Client: The target is the Prolow-density lipoprotein receptor-related protein 1-like beta-propeller domain-containing protein from Paenibacillus selenitireducens.

Target sequence: MLDTASGAVKTIVNQKVLDVRLHQGSFYYTVNAKAIDYQAGVLYEYKIATGQNKKRSEHSVSTYYVGGAGAYYTADGYEPGLYRMNSDGSSTRLAADNIRNMIVAENGVAYTLTYESGIYTVK

Starting binder: GERERFRLGDDPEERRAVEAFESLFDYLFDLIQKIEREANYAAGNPEARRRRRRNLEALQELAFSIFLALLEEFERAAERRRRRRRR

Folding the sequences together gives this model.
Amino acid sequence: MLDTASGAVKTIVNQKVLDVRLHQGSFYYTVNAKAIDYQAGVLYEYKIATGQNKKRSEHSVSTYYVGGAGAYYTADGYEPGLYRMNSDGSSTRLAADNIRNMIVAENGVAYTLTYESGIYTVK
Amino acid sequence: GERERFRLGDDPEERRAVEAFESLFDYLFDLIQKIEREANYAAGNPEARRRRRRNLEALQELAFSIFLALLEEFERAAERRRRRRRR
């Protein structure tokens, strides 16, 4: 199954593609290390019907969710936080924290922090 | 939307309870990720994939609901403690 869609990825990268997820005709993934035309840790979307590969984050992504409740990722580095992926390809920064884990649901996101105690939600 | 957070109280028992709840959150997150990974490996016919996706979304809704309920209870308890500590 992944062989056809991942063939281009094998040609481009000498390393494993991380955390692949399929949602609504697209593969979402991050790249473990720097590669030709790919930034390490950045989230990409591969549209199966067109073969088009799009960059979805500006910075390294720690974890992400794509599903019926929406599309979200946590970023580290320069602008850490919780981000929502918009349908136009942009992202909205919902929280400016170092996120440890998140749980995404239809009416919001719950998350914990890396460097301090606390339990947070955003709708 | 505006973010909401549960803060540690000034009471060691409240802080300990938040830490236990954070451990529960991490456990639920790890469980969700494990189920998601298993669903990816057991990719079969389209109906099976659709059922696994529905199950994952239901699990996340349940975890979120549990999380909110406990957060609300902790906030109520913290409020009651502040009222009893009048100067």

Consultant: All the structures and binding changes we discuss are computed, not measured.

Client: Which direction does predicted affinity move with R53E in the binder?

Consultant: Downward. This reverses a charge in the binder's second helix, but neither version docks in a reliable position, so contacts cannot explain the drop. The starting design remains our template, the best so far.

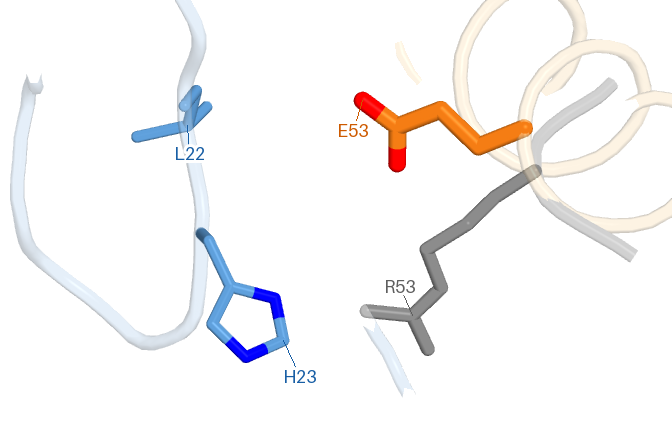
R53E near target L22 and H23, with the old side chain gray, the new one orange and target residues blue. In every panel, a dashed line is a polar contact in that particular model; the text counts only contacts that most of the models share.

Client: In the model, does R3L tighten or loosen the complex?

Consultant: Neither. Replacing a charge with a hydrophobic side chain in the binder's strand leaves the docking just as uncertain, and the mutation is dropped.

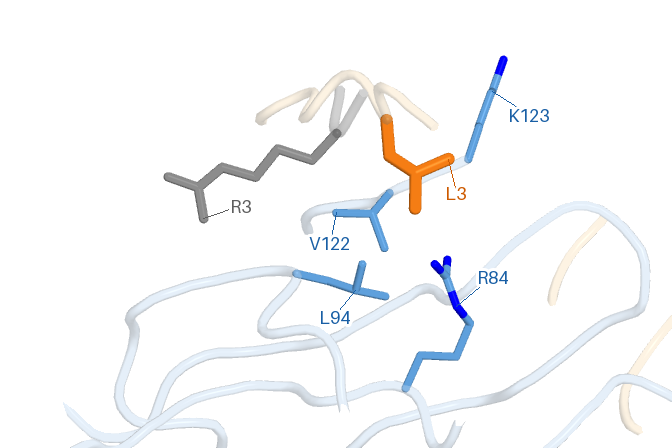
R3L with target R84, L94, V122 and K123, the old binder overlaid on the new pose.

Client: Is R5L predicted to impair binding?

Consultant: Yes, binding is impaired. It is the same exchange further along the strand, and with no trustworthy pose before or after, the cause is unclear. R5 stays.

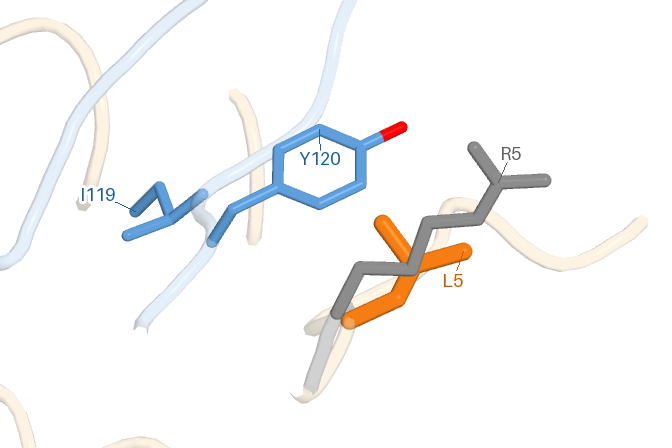
R5L beside target I119 and Y120.

Client: Is modelled binding enhanced by the F25Q variant?

Consultant: No, diminished, so F25 stays. The binder's first helix trades an aromatic ring for a polar amide. Losing hydrophobic surface might matter, though the docking is still too uncertain to say.

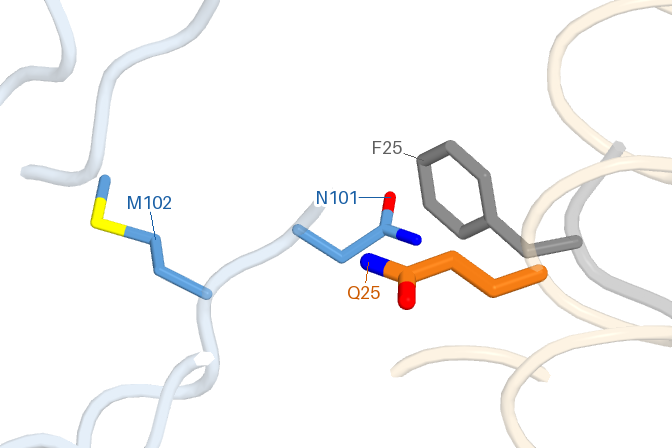
F25Q with target N101 and M102, the old binder superposed on the new pose.

Client: Predicted gain, loss or no change from R49H?

Consultant: A large gain, and this becomes the template. The binder now settles into a defined position, yet H49, in the second helix, makes no lasting contact with the target. The benefit may be indirect, perhaps from removing a long, positive side chain in an arginine-rich stretch.

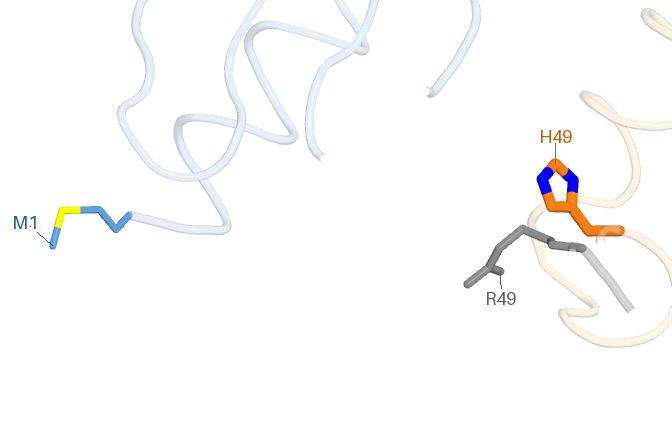
R49H shown with target M1.

Client: Is the binder improved by R5W in the predictions?

Consultant: It appears not; little changes. Arginine and tryptophan both rest against target Y120 from the binder's strand. The larger ring finds no new partner, so we keep R5.

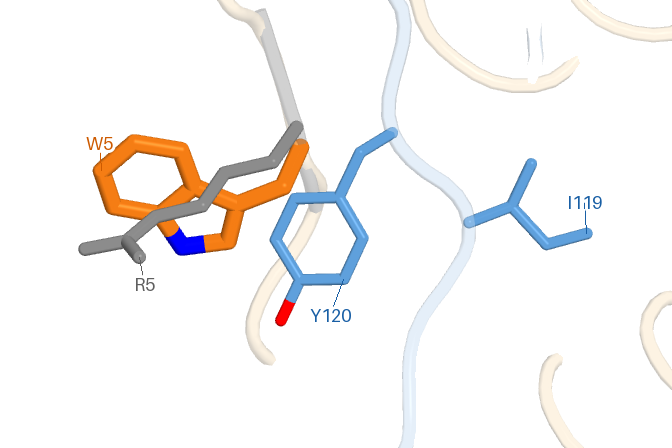
R5W next to target I119 and Y120.

Client: Which way does computed affinity go with A43I?

Consultant: Upward. In the binder's loop between the helices, alanine has no consistent target contact, whereas isoleucine reaches target R21, L22 and F27. Its branched hydrocarbon probably covers a hydrophobic patch that alanine is too short to use. Binder H49 now also leans on target L22, and binder E22 gains a hydrogen bond to target S117. The template becomes R49H+A43I.

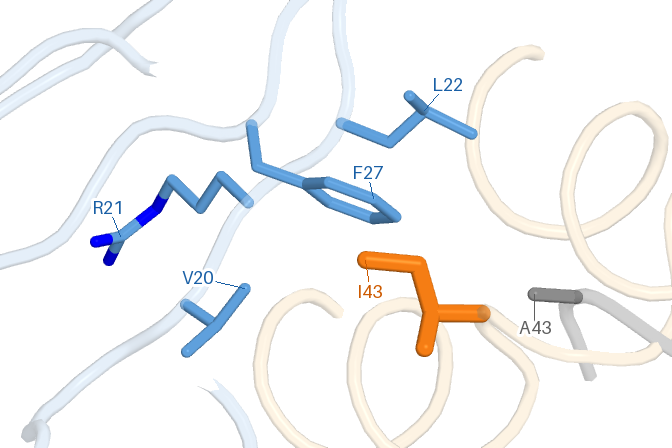
A43I among target V20, R21, L22 and F27.

Client: Does E2H tighten or loosen the modelled complex?

Consultant: Neither. Near the binder's N-terminus, both side chains only graze target T121, V122 and K123, probably too lightly for their chemistry to matter. The template is unchanged.

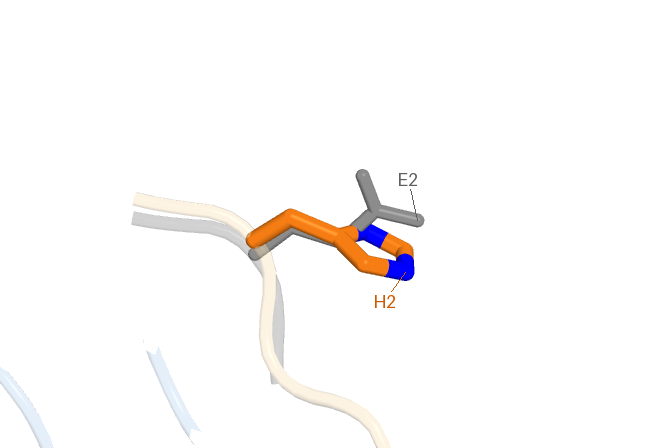
E2H, with no target residue near enough to draw.

Client: Does I32D impair predicted binding?

Consultant: Yes, severely. I32, in the first helix, sits against target I103, and with aspartate the binder no longer docks reliably. A carboxylate is costly to strip of water, so it is likely a poor partner for that hydrocarbon side chain. We keep I32.

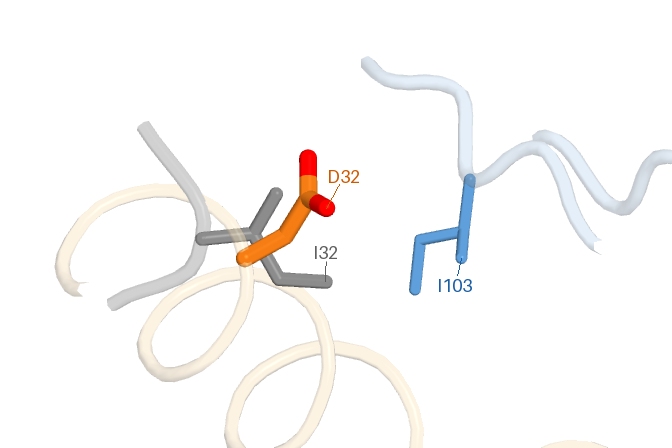
I32D facing target I103.

Client: Does the E36Q variant enhance computed binding?

Consultant: No, it is essentially unaltered. E36, in the first helix, forms a salt bridge with target R21; glutamine keeps the packing but loses the charge pair. The hydrogen bond from binder E22 to target S117 also goes, while binder E4 bonds through its backbone to target T121 and binder R53 bonds to the backbone of target L22. These shifts may cancel, and the template stands.

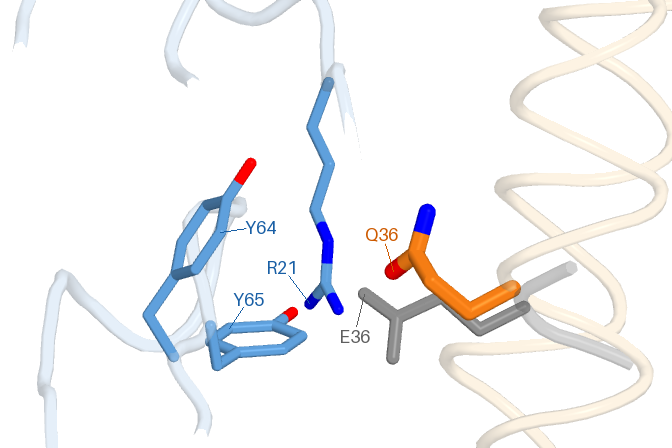
E36Q with target R21, Y64 and Y65.

Client: Gain, loss or no change in the model from R3S?

Consultant: No real change. Binder R3 pairs with target D97 and lies against Y120. Serine gives up both but hydrogen-bonds to target Y111, apparently an even trade, and it is not adopted.

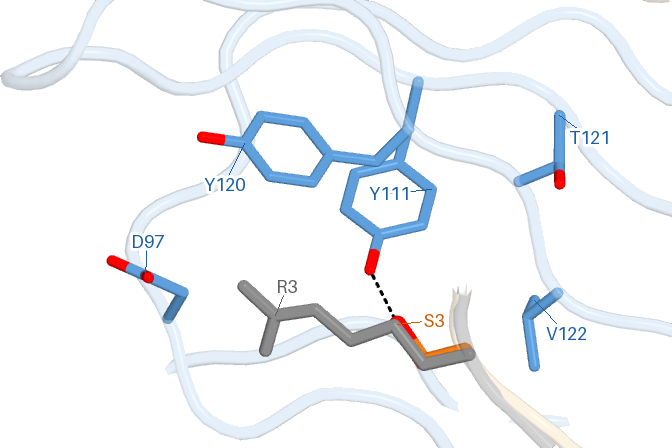
R3S alongside target D97, Y111, Y120, T121 and V122.

Client: Is the binder predicted to be improved by F25M?

Consultant: It appears not; binding worsens. Binder F25 nestles among target N101, M102, I103, A110, Y111, T112 and I119. Methionine keeps most of these but loses N101 and I119. The surroundings shift too: binder E22 gains a salt bridge to target R100, for example, while binder F29 leaves target M102. A broad, rigid ring seems to fill this site better than a flexible chain, which also fits the F25Q result. F25 stays.

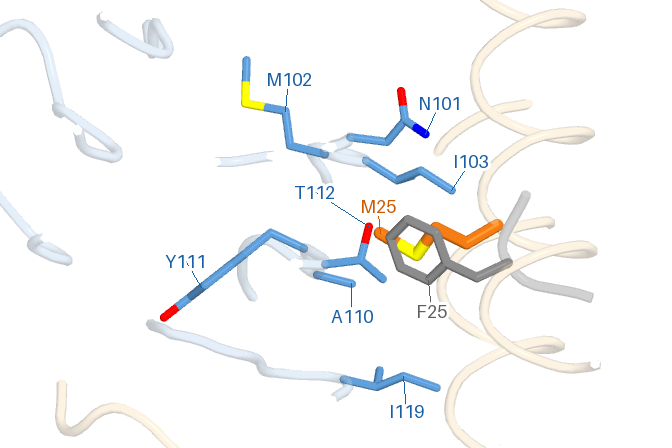
F25M amid target N101, M102, I103, A110, Y111, T112 and I119.

Client: Where does expected affinity move with E22L?

Consultant: Nowhere; it stays about level. From the first helix, binder E22 hydrogen-bonds to target S117 and the backbone of G118, and touches I119. Leucine cannot make those bonds but packs against target T112, S117 and I119, which plausibly compensates. We keep E22.

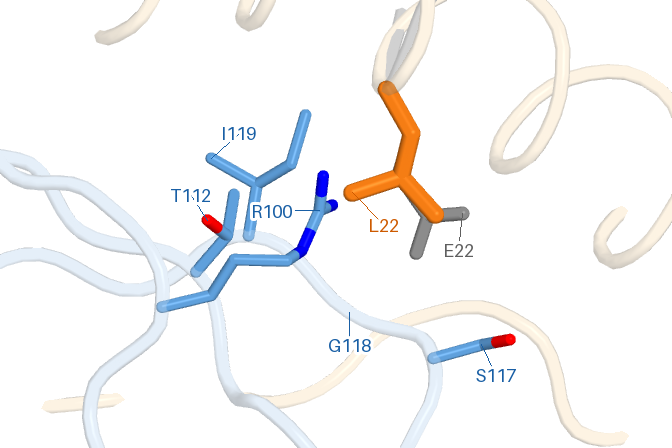
E22L near target R100, T112, S117, G118 and I119.

Client: In the model, does reverting with H49R tighten or loosen the complex?

Consultant: It loosens it. Histidine rests on target L22, whereas arginine hydrogen-bonds to that residue's backbone instead. Binder I43 also loses target F27, and binder L8 loses target S117. The compact ring may let the neighboring loop seat better, so H49 is retained.

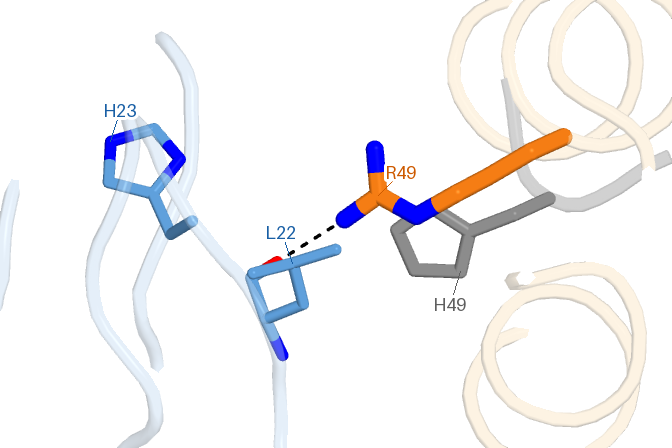
H49R beside target L22 and H23.

Client: Would N40Q be expected to impair binding?

Consultant: No; binding is left intact. Late in the first helix, N40 just brushes target D19, V20 and R21. The longer glutamine packs against them, but closer contact alone brings no evident benefit, and the template holds.

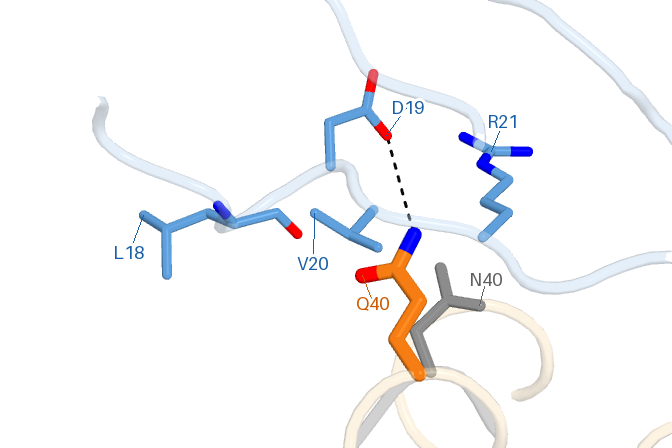
N40Q with target L18, D19, V20 and R21.

Client: Is predicted binding enhanced by the F64G variant?

Consultant: No, greatly diminished. F64, in the second helix, covers target A105, N107, G108, V109 and A110, while glycine scarcely reaches the surface. Contacts shift elsewhere, with binder F25 losing target I119 and binder F29 losing target M102. Removing the ring probably leaves a cavity, and glycine may also destabilize the helix. F64 stays.

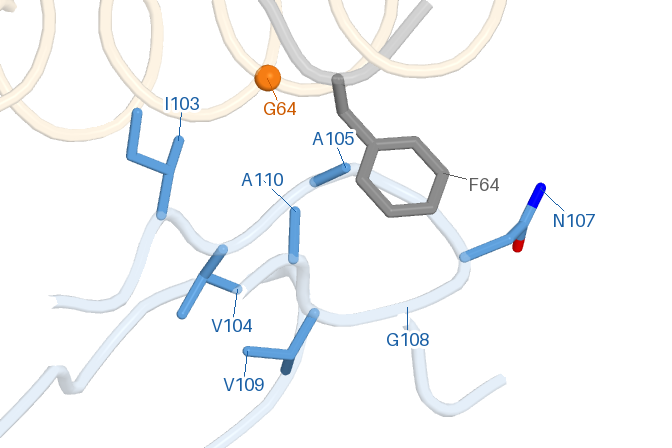
F64G over target I103, V104, A105, N107, G108, V109 and A110.

Client: Computed gain, loss or no change from N40D?

Consultant: Gain. Aspartate is about the size of asparagine, but it packs against target R21 and forms a salt bridge with it. Since neutral glutamine adds packing without helping, the charge is the likely reason. Binder R3 also shifts from target Y120 to V122. The template is now R49H+A43I+N40D.

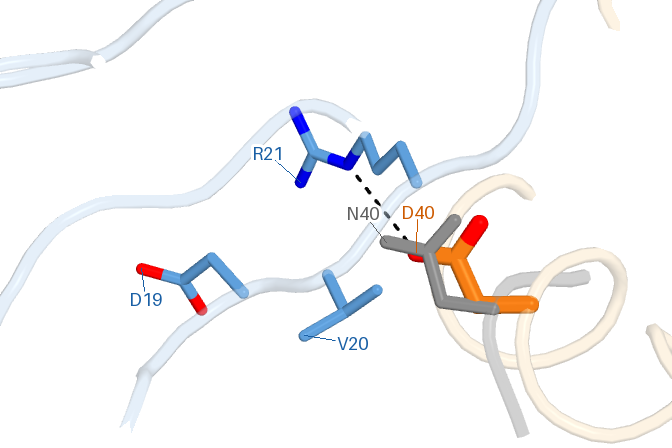
N40D next to target D19, V20 and R21.

Client: On this template, is the modelled binder improved by E36Q?

Consultant: It appears so, and the mutation is carried forward. Glutamine again keeps the packing on target R21 and loses the salt bridge, but binder D40 now offers that arginine a negative charge. A second carboxylate one helical turn away may be redundant or may repel D40. Binder R3 loses target V122, and binder R53 bonds to the backbone of target L22, although that bond also forms in the earlier E36Q variant and cannot alone explain the difference.

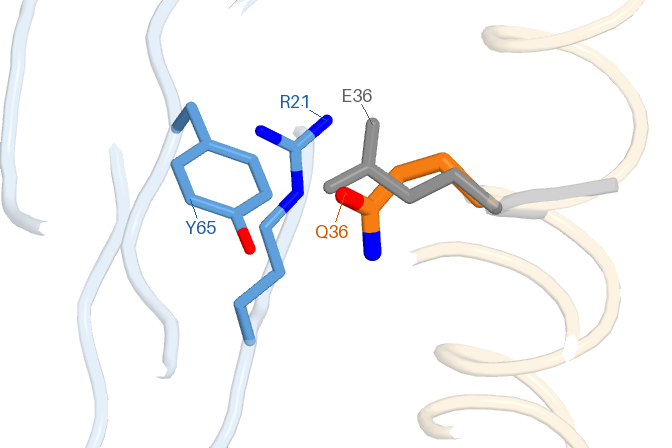
E36Q with target R21 and Y65.

Client: Which design comes out best overall?

Consultant: E36Q+N40D+A43I+H49 in place of R49, which is predicted to bind far better than the start and has a confidently modelled interface.

Final binder: GERERFRLGDDPEERRAVEAFESLFDYLFDLIQKIQREADYAIGNPEAHRRRRRNLEALQELAFSIFLALLEEFERAAERRRRRRRR

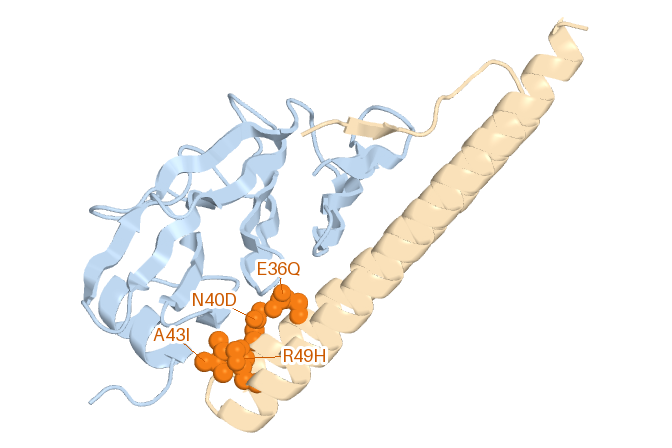
The whole final complex, with the target pale blue, the binder pale orange and side chains that differ from the start as orange spheres.

Client: What does this target want from a binder?

Consultant: The predictions favor a hydrophobic center laid across the target's strands: binder F25 in the site running from target N101 to I119, I32 on target I103, and F64 over target A105 and N107 to A110. They disfavor glutamine or methionine at binder position 25, aspartate at 32 and glycine at 64.

Around target R21, L22 and F27, they favor a branched hydrophobic residue at binder position 43, histidine over arginine at 49, and aspartate at 40. Neutral glutamine at 36 is preferred only once that aspartate is present, so a mutation that changes little can be worth revisiting after a neighbor changes.

The final model also has backbone hydrogen bonds from binder E4 and F6 to target T121 and I119, and a salt bridge from binder D26 to target R100, though no variant tests these directly. Binder positions 2, 3 and 22 tolerate the replacements tried. Leucine at 5 and glutamate at 53 look best avoided, with the caveat that both results come from unreliably docked designs.